# Mutating an antibody Fv against the FDX-ACB domain of phenylalanine–tRNA ligase

The target was the FDX-ACB domain of the phenylalanine–tRNA ligase beta subunit from Corynebacterium glutamicum. The site lay across its beta strands and the adjoining loops and helices, a surface mixing aromatic and charged side chains.

Target sequence: SSFPALHQDIALVVDETIPAEDVRAVVEAGAGELIETVELFDVYRSEQLGENKKSLAFSLRFRATDRTLTDEEANEARLQAAELAKEKFNAEMR

Starting Fv: VH: EVQLVESGGGLVQPGGSLRLSCAASGFTGNPRAMNWVRQAPGKGLEWVGQIYDEGYDYTTHYAESVKGRFTISRDDSKNSLYLQMNSLKTEDTAVYYCARLPPDPFILSTYWGQGTTVTVSS VL: DIVMTQTPLSLSVTPGQPASISCKSSQSLVDSEGYTLLNWVLQKPGQSPQRLIYEASNRDSGVPDRFSGSGSGTDFTLKISRVEAEDVGVYYCMQYLELPTFGQGTKLEIK

This is the structural model for those sequences.
Amino acid sequence: SSFPALHQDIALVVDETIPAEDVRAVVEAGAGELIETVELFDVYRSEQLGENKKSLAFSLRFRATDRTLTDEEANEARLQAAELAKEKFNAEMR
Amino acid sequence: EVQLVESGGGLVQPGGSLRLSCAASGFTGNPRAMNWVRQAPGKGLEWVGQIYDEGYDYTTHYAESVKGRFTISRDDSKNSLYLQMNSLKTEDTAVYYCARLPPDPFILSTYWGQGTTVTVSS
Amino acid sequence: DIVMTQTPLSLSVTPGQPASISCKSSQSLVDSEGYTLLNWVLQKPGQSPQRLIYEASNRDSGVPDRFSGSGSGTDFTLKISRVEAEDVGVYYCMQYLELPTFGQGTKLEIK
Repeated sequence: SSFPALHQDIALVVDETIPAEDVRAVVEAGAGELIETVELFDVYRSEQLGENKKSLAFSLRFRATDRTLTDEEANEARLQAAELAKEKFNAEMR
Repeated sequence: EVQLVESGGGLVQPGGSLRLSCAASGFTGNPRAMNWVRQAPGKGLEWVGQIYDEGYDYTTHYAESVKGRFTISRDDSKNSLYLQMNSLKTEDTAVYYCARLPPDPFILSTYWGQGTTVTVSS
Repeated sequence: DIVMTQTPLSLSVTPGQPASISCKSSQSLVDSEGYTLLNWVLQKPGQSPQRLIYEASNRDSGVPDRFSGSGSGTDFTLKISRVEAEDVGVYYCMQYLELPTFGQGTKLEIK
């Protein structure tokens, strides 16, 4: 596509036992048709996040084939991804 | 294990140039932003500059004290960060740290290298 | 540039006693989503800096609970409830709402 990409990040706190790739796949599915890539770029653990929790940060690249995306469109897709992750893994968005 | 290892420090005369390198390993993916921070002998920490990743077009920012003289670059294929220092002054004498400092609240991990010493003296 | 001002610049504490370090910013460090973009960093003698507190009040991984951060807007405090010998070093506040800037540092020593 010749239309520009729009980049956003999402951070999700999940139980330690949940594989990061499973979360990535759910984020990709939840973001819908505008998502181009979902990449894990940070994994963080601390006592403050809670026992057996980790924070996963994903870089999201959105692109449409036929227009320039608005920030609102990308943010809505990001929030839909967060909602699906909450349903599947009880993930909490940061 | 995440590691950041700086190299390239040394003794240089005022007006000279020096190139510092920072080798990164153990990261998950490419760091969103990488920073240089320096510390003159007996002084506090001073942020020098930063470079963002490809998603932000490798945008750079610099402290006013080094703007126009220092250039930050990165090579993600080599997991490396660079600081080109030109027109060096005695005030640039410091330990230079490579650091992953979170650019926003989404990124929580932080890492510092061990530093490399630059001495600018006649 | 956002100016970060720390007080005191030097602190000498008897082991087991509390310590408190103040940091003031020249403007609010609260971003558009409500996060407070203030870190506390410790540099122990002969070591690289390490983060202690992120987002004003959250302890980083492995930081003992005797460390606590508080404050909002422009006024921030780092407290150590009972100072231990391993706590010696220089403490910096740092903002990242804009291009990062550090406070002058507070040197903590044991009496």

Numbering is sequential along each chain and follows no antibody scheme. Binder residues always carry VH or VL, and all others belong to the target. Every structure and outcome here was computed by a predictive model, with nothing measured at the bench.

In the starting complex, CDR-H3 lay over D9, A11, F41, D42, Y44 and R94, while CDR-L2 met the stretch from Y44 to Q48. Each variant was built on and compared with the reference, meaning the best design up to that point.

## 1. VH A33V, G55S and L108K

VH A33 had no steady target contact, and VH G55 only grazed H7. VH L108 packed against Y44 and R94 and made a backbone hydrogen bond to D42. Computed binding went down, so the start remained the reference.

VH V33 stayed clear of the target, and VH S55 engaged H7. VH K108 exchanged the leucine's contacts for a salt bridge with D9 and packing on F41. That may have been a poor trade, though its effect was not isolated.

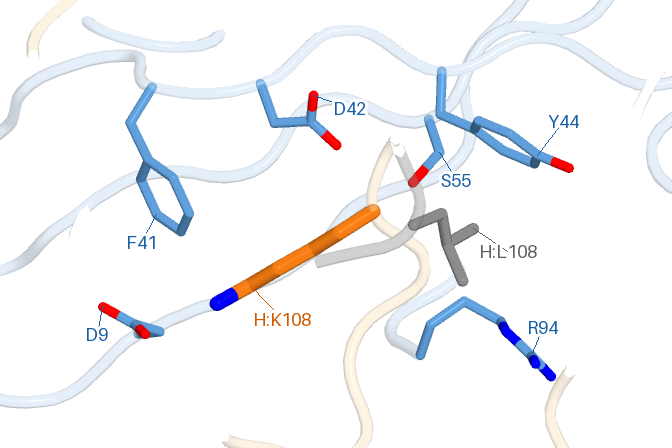
VH L108K near target D9, F41, Y44 and R94, with the old side chain gray, the new one orange and target residues blue. These views use one predicted model apiece and draw its polar contacts as dashes; the description keeps to bonds found in a majority of the models.

## 2. VH G55S, P103S and L108K

The same changes to VH G55, beside H7, and VH L108, against Y44 and R94, came with one to VH P103, which had no lasting contact. Predicted affinity decreased, and the variant was dropped.

Neither serine engaged the target appreciably. VH K108 held on to D42 and Y44 but brought its positive charge close to R94. Both poses suggested that lysine suited this spot less than leucine, although both variants also carried VH G55S.

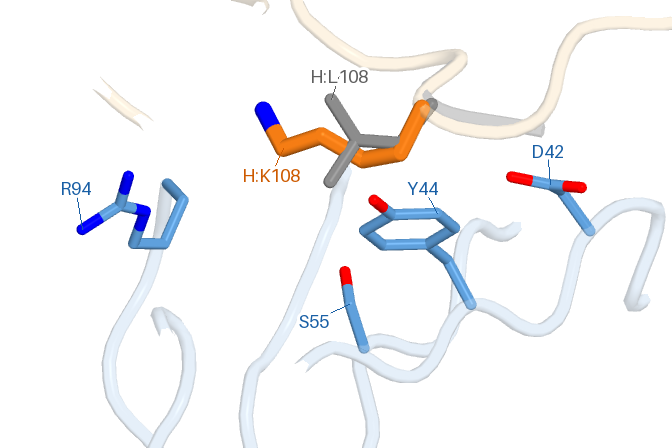
VH L108K with target D42, Y44 and R94.

## 3. VH R32F

VH R32, in CDR-H1, formed a salt bridge with D9 and rested on F41. With phenylalanine there, the Fv was less likely to bind, by the model, and arginine was retained.

The ring preserved the F41 contact but could not pair with D9, so the lost salt bridge was the probable cost.

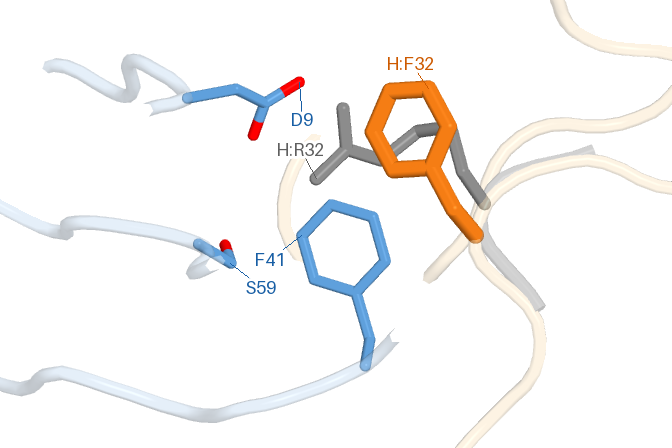
VH R32F beside target D9, F41 and S59.

## 4. VH G55D

VH G55, in CDR-H2, had no side chain and merely brushed H7. Computed binding went up slightly, and this variant became the reference.

The aspartate packed against H7 and hydrogen-bonded to S59, apparently filling space that glycine had left empty.

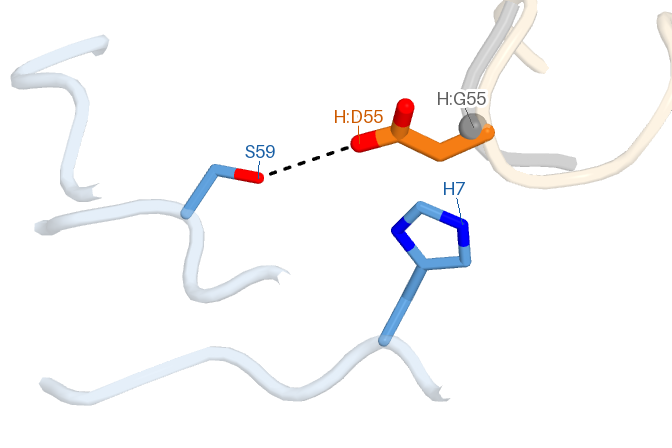
VH G55D beside target H7 and S59.

## 5. VH D55S

Serine replaced the aspartate that had just reached H7 and S59. Predicted affinity was essentially unchanged, and VH D55 stayed.

VH S55 lacked the S59 bond but lay against H7 and bonded to it through the backbone. Contact with H7 therefore seemed to matter more than negative charge.

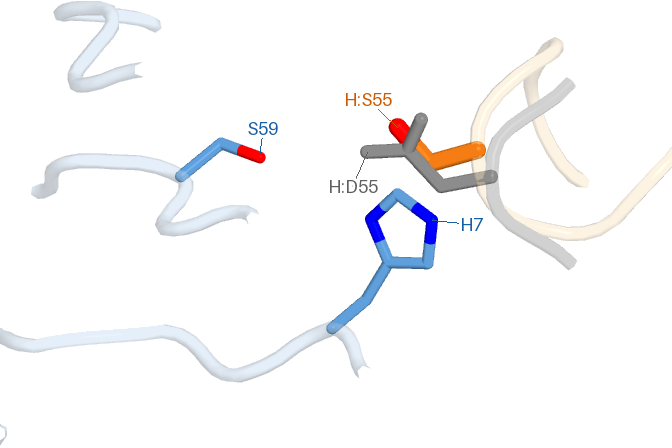
VH D55S with target H7 and S59.

## 6. VH F106D and I107N

In CDR-H3, VH F106 covered D9 and A11, while VH I107 sat on F41 and D42. The pair of mutations was predicted to destabilize the complex severely and was discarded.

VH D106 touched A11 and A57 and hydrogen-bonded to target S55, but VH N107 had no stable contact, and VH P105 lost its backbone bond to R94. Lost hydrophobic packing and an added acid near an acidic surface could both have contributed.

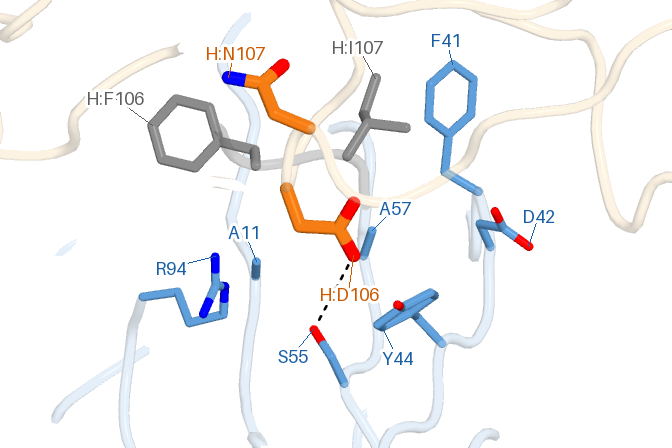
VH F106D and I107N near target A11, F41, D42, S55 and A57.

## 7. VH S109N

VH S109, further along CDR-H3, hydrogen-bonded to D42 through both backbone and side chain, and also to the V43 backbone. A slight increase in predicted affinity made this the new reference.

Asparagine kept those bonds and added packing against D42 and Y44, so its extra bulk probably gave a closer fit.

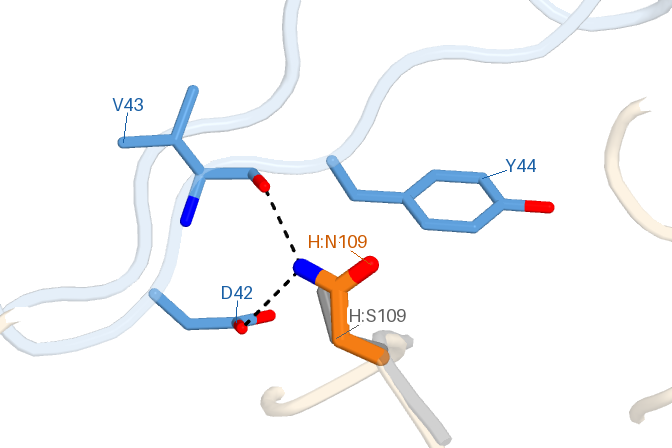
VH S109N against target D42, V43 and Y44.

## 8. VH F106K and I107G

These mutations replaced the ring over D9 and A11 and the isoleucine on F41 and D42. Computed binding went up, and both were carried forward.

VH K106 lay along D9, I10 and A11 and hydrogen-bonded to the R94 backbone, while VH G107 made only glancing contact. Lysine plausibly offered a long aliphatic stem for packing and a charge suited to the surroundings of D9, despite the nearby R78.

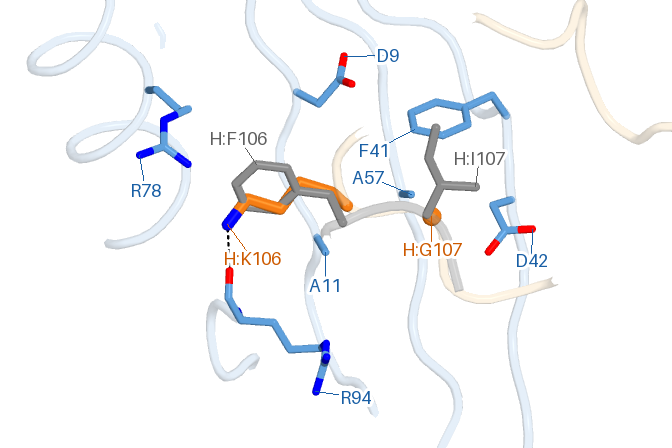
VH F106K and I107G among target D9, A11, F41, D42, R78 and R94.

## 9. VH K106F

Phenylalanine returned in place of the lysine spanning D9 to A11 and bonding to R94, with VH G107 left in place. Predicted affinity decreased, so the reference stood.

The ring covered the same residues, but the salt bridge from VH R100 to D42 disappeared. This single mutation showed that lysine itself was favored in this background, perhaps for its charge or flexibility.

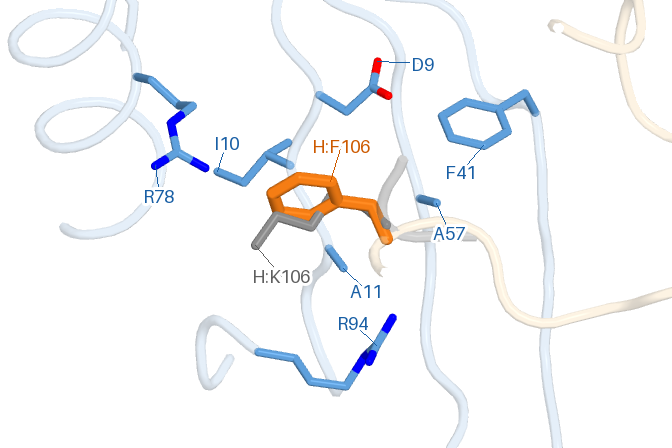
VH K106F near target D9, I10, A11, R78 and R94.

## 10. VH R32K, VH L108F and VL E55W

VH R32 paired with D9, VH L108 packed against Y44 and R94, and VL E55, in CDR-L2, formed a salt bridge with R94. Computed binding went down sharply, and none of the mutations was kept.

VH K32 still paired with D9, and VH F108 extended its packing to A11 and target S55. VL W55 leaned on R94 without balancing its charge, and VH R100 lost its bridge to D42. The missing salt bridges were likely culprits, but the other substitutions could not be cleared.

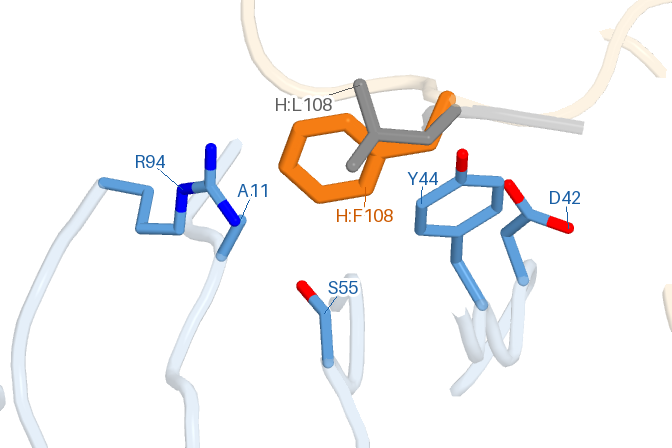
VH L108F among target A11, Y44, S55 and R94.

## 11. VH N109Y

VH N109 packed against D42 and hydrogen-bonded to both D42 and V43. By the model, the tyrosine variant was about as likely to bind, and the reference did not change.

Only the backbone bond to D42 survived at this position, suggesting that the side-chain bonds were dispensable or were offset by shifts elsewhere.

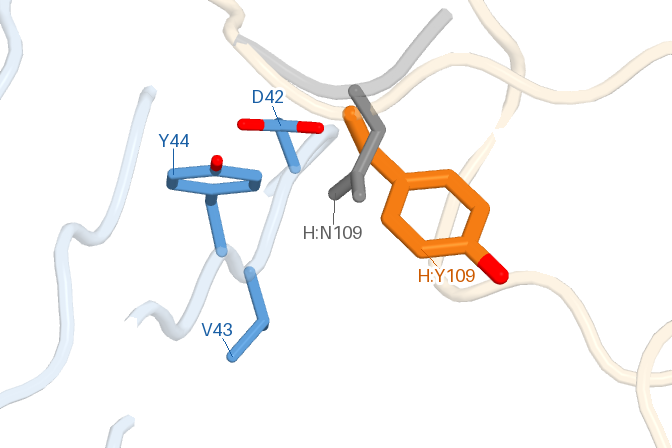
VH N109Y beside target D42, V43 and Y44.

## 12. VH R32N, P105N and K106F

All three original residues met D9: VH R32 by a salt bridge, VH P105 by packing, and VH K106 as part of its reach to I10, A11 and R94. The set was predicted to destabilize the complex slightly and was left behind.

VH N32 hydrogen-bonded to D9 and touched F41, VH N105 made a backbone bond to R94, and VH F106 covered D9 and I10. Since VH K106F alone had cost more, the asparagines may have partly compensated.

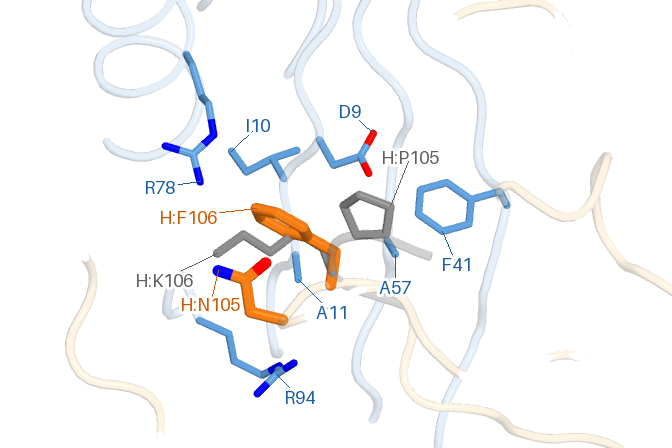
VH K106F and P105N near target D9, I10, A11 and R94.

## 13. VH N30K, P31I and G107E

VH N30 and VH P31, in CDR-H1, had no persistent contacts, and VH G107 only skimmed F41, D42 and A57. Predicted affinity increased, and all three mutations entered the reference.

VH K30 formed a salt bridge with E39, packed against E39 and F41, and hydrogen-bonded to S59. VH E107 restored packing on F41 and D42, while VH I31 remained out of contact. The new charge pair was an attractive explanation, but the contributions could not be separated.

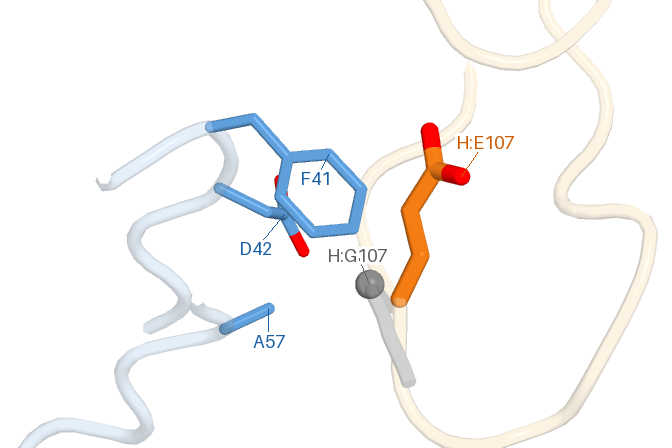
VH G107E beside target F41, D42 and A57.

## 14. VH N109V

Valine replaced the asparagine whose side chain bonded to D42 and V43. Computed binding held about level, and VH N109 was retained.

Valine kept the backbone bond and packed against D42 and Y44. As with tyrosine, the main chain appeared to supply the important interaction.

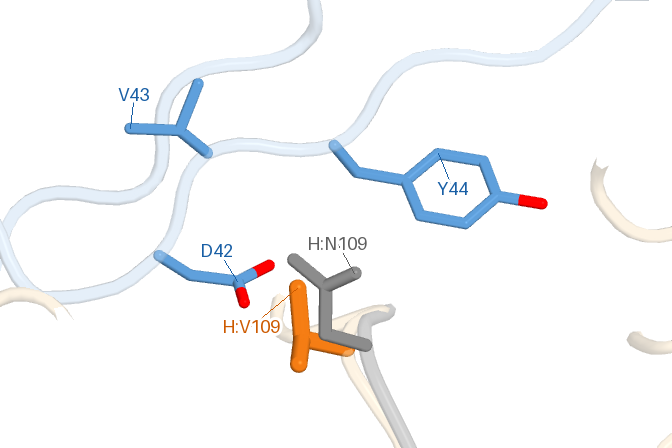
VH N109V against target D42, V43 and Y44.

## 15. VH D55G, K106F and N109S

Three positions reverted to their starting residues. VH D55 by then contacted H7 and S59 and formed a salt bridge with R61, VH K106 spanned D9 to A11, and VH N109 held D42 and V43. The variant was probably less likely to bind, by the model, and was not adopted.

VH G55 lost steady contact, VH F106 missed A11, and VH S109 kept its hydrogen bonds without the packing. This thinner interface was consistent with the earlier single mutations, though the decline was uncertain.

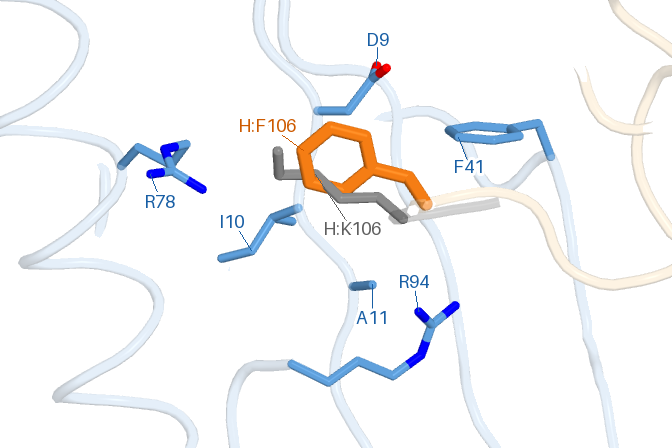
VH K106F with target D9, I10, A11, R78 and R94.

## The final design and what the target favored

The best design was variant 13, carrying VH N30K, P31I, G55D, F106K, I107E and S109N relative to the start. Its predicted affinity was far higher than that of the starting Fv, and its interface was modelled with confidence.

Final Fv: VH: EVQLVESGGGLVQPGGSLRLSCAASGFTGKIRAMNWVRQAPGKGLEWVGQIYDEDYDYTTHYAESVKGRFTISRDDSKNSLYLQMNSLKTEDTAVYYCARLPPDPKELNTYWGQGTTVTVSS VL: DIVMTQTPLSLSVTPGQPASISCKSSQSLVDSEGYTLLNWVLQKPGQSPQRLIYEASNRDSGVPDRFSGSGSGTDFTLKISRVEAEDVGVYYCMQYLELPTFGQGTKLEIK

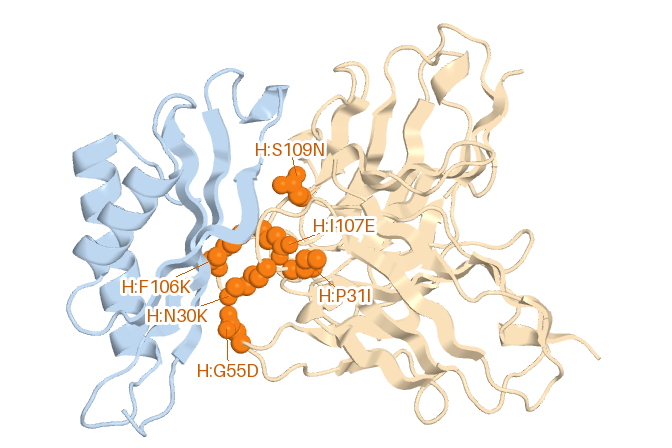
The whole final complex, with the target pale blue, the binder pale orange and side chains that differ from the start as orange spheres.

The predictions favored an interface centered on CDR-H3, with VH R100 paired to D42 and the backbone of VH 108 and VH 109 bonded to the same residue. They preferred lysine at VH 106, along D9 to A11, and retained leucine at VH 108, against Y44 and R94. VH 107 accommodated glycine or glutamate alongside that lysine. VH 109 accepted asparagine, valine or tyrosine, with serine slightly behind.

Around that center, the models favored a small polar side chain at VH 55 against H7. The best design also matched charges, with VH K30 to E39, VH R32 to D9, VH D55 to R61, VL E33 to R78 and VL E55 to R94, while CDR-L2 held the stretch from Y44 to Q48.

The predictions argued directly against phenylalanine in place of VH R32 or VH K106. On the weaker evidence of combined mutations, they also disfavored lysine at VH 108, aspartate at VH 106 with asparagine at VH 107, and bulky aromatics at VH 108 and VL 55 around R94.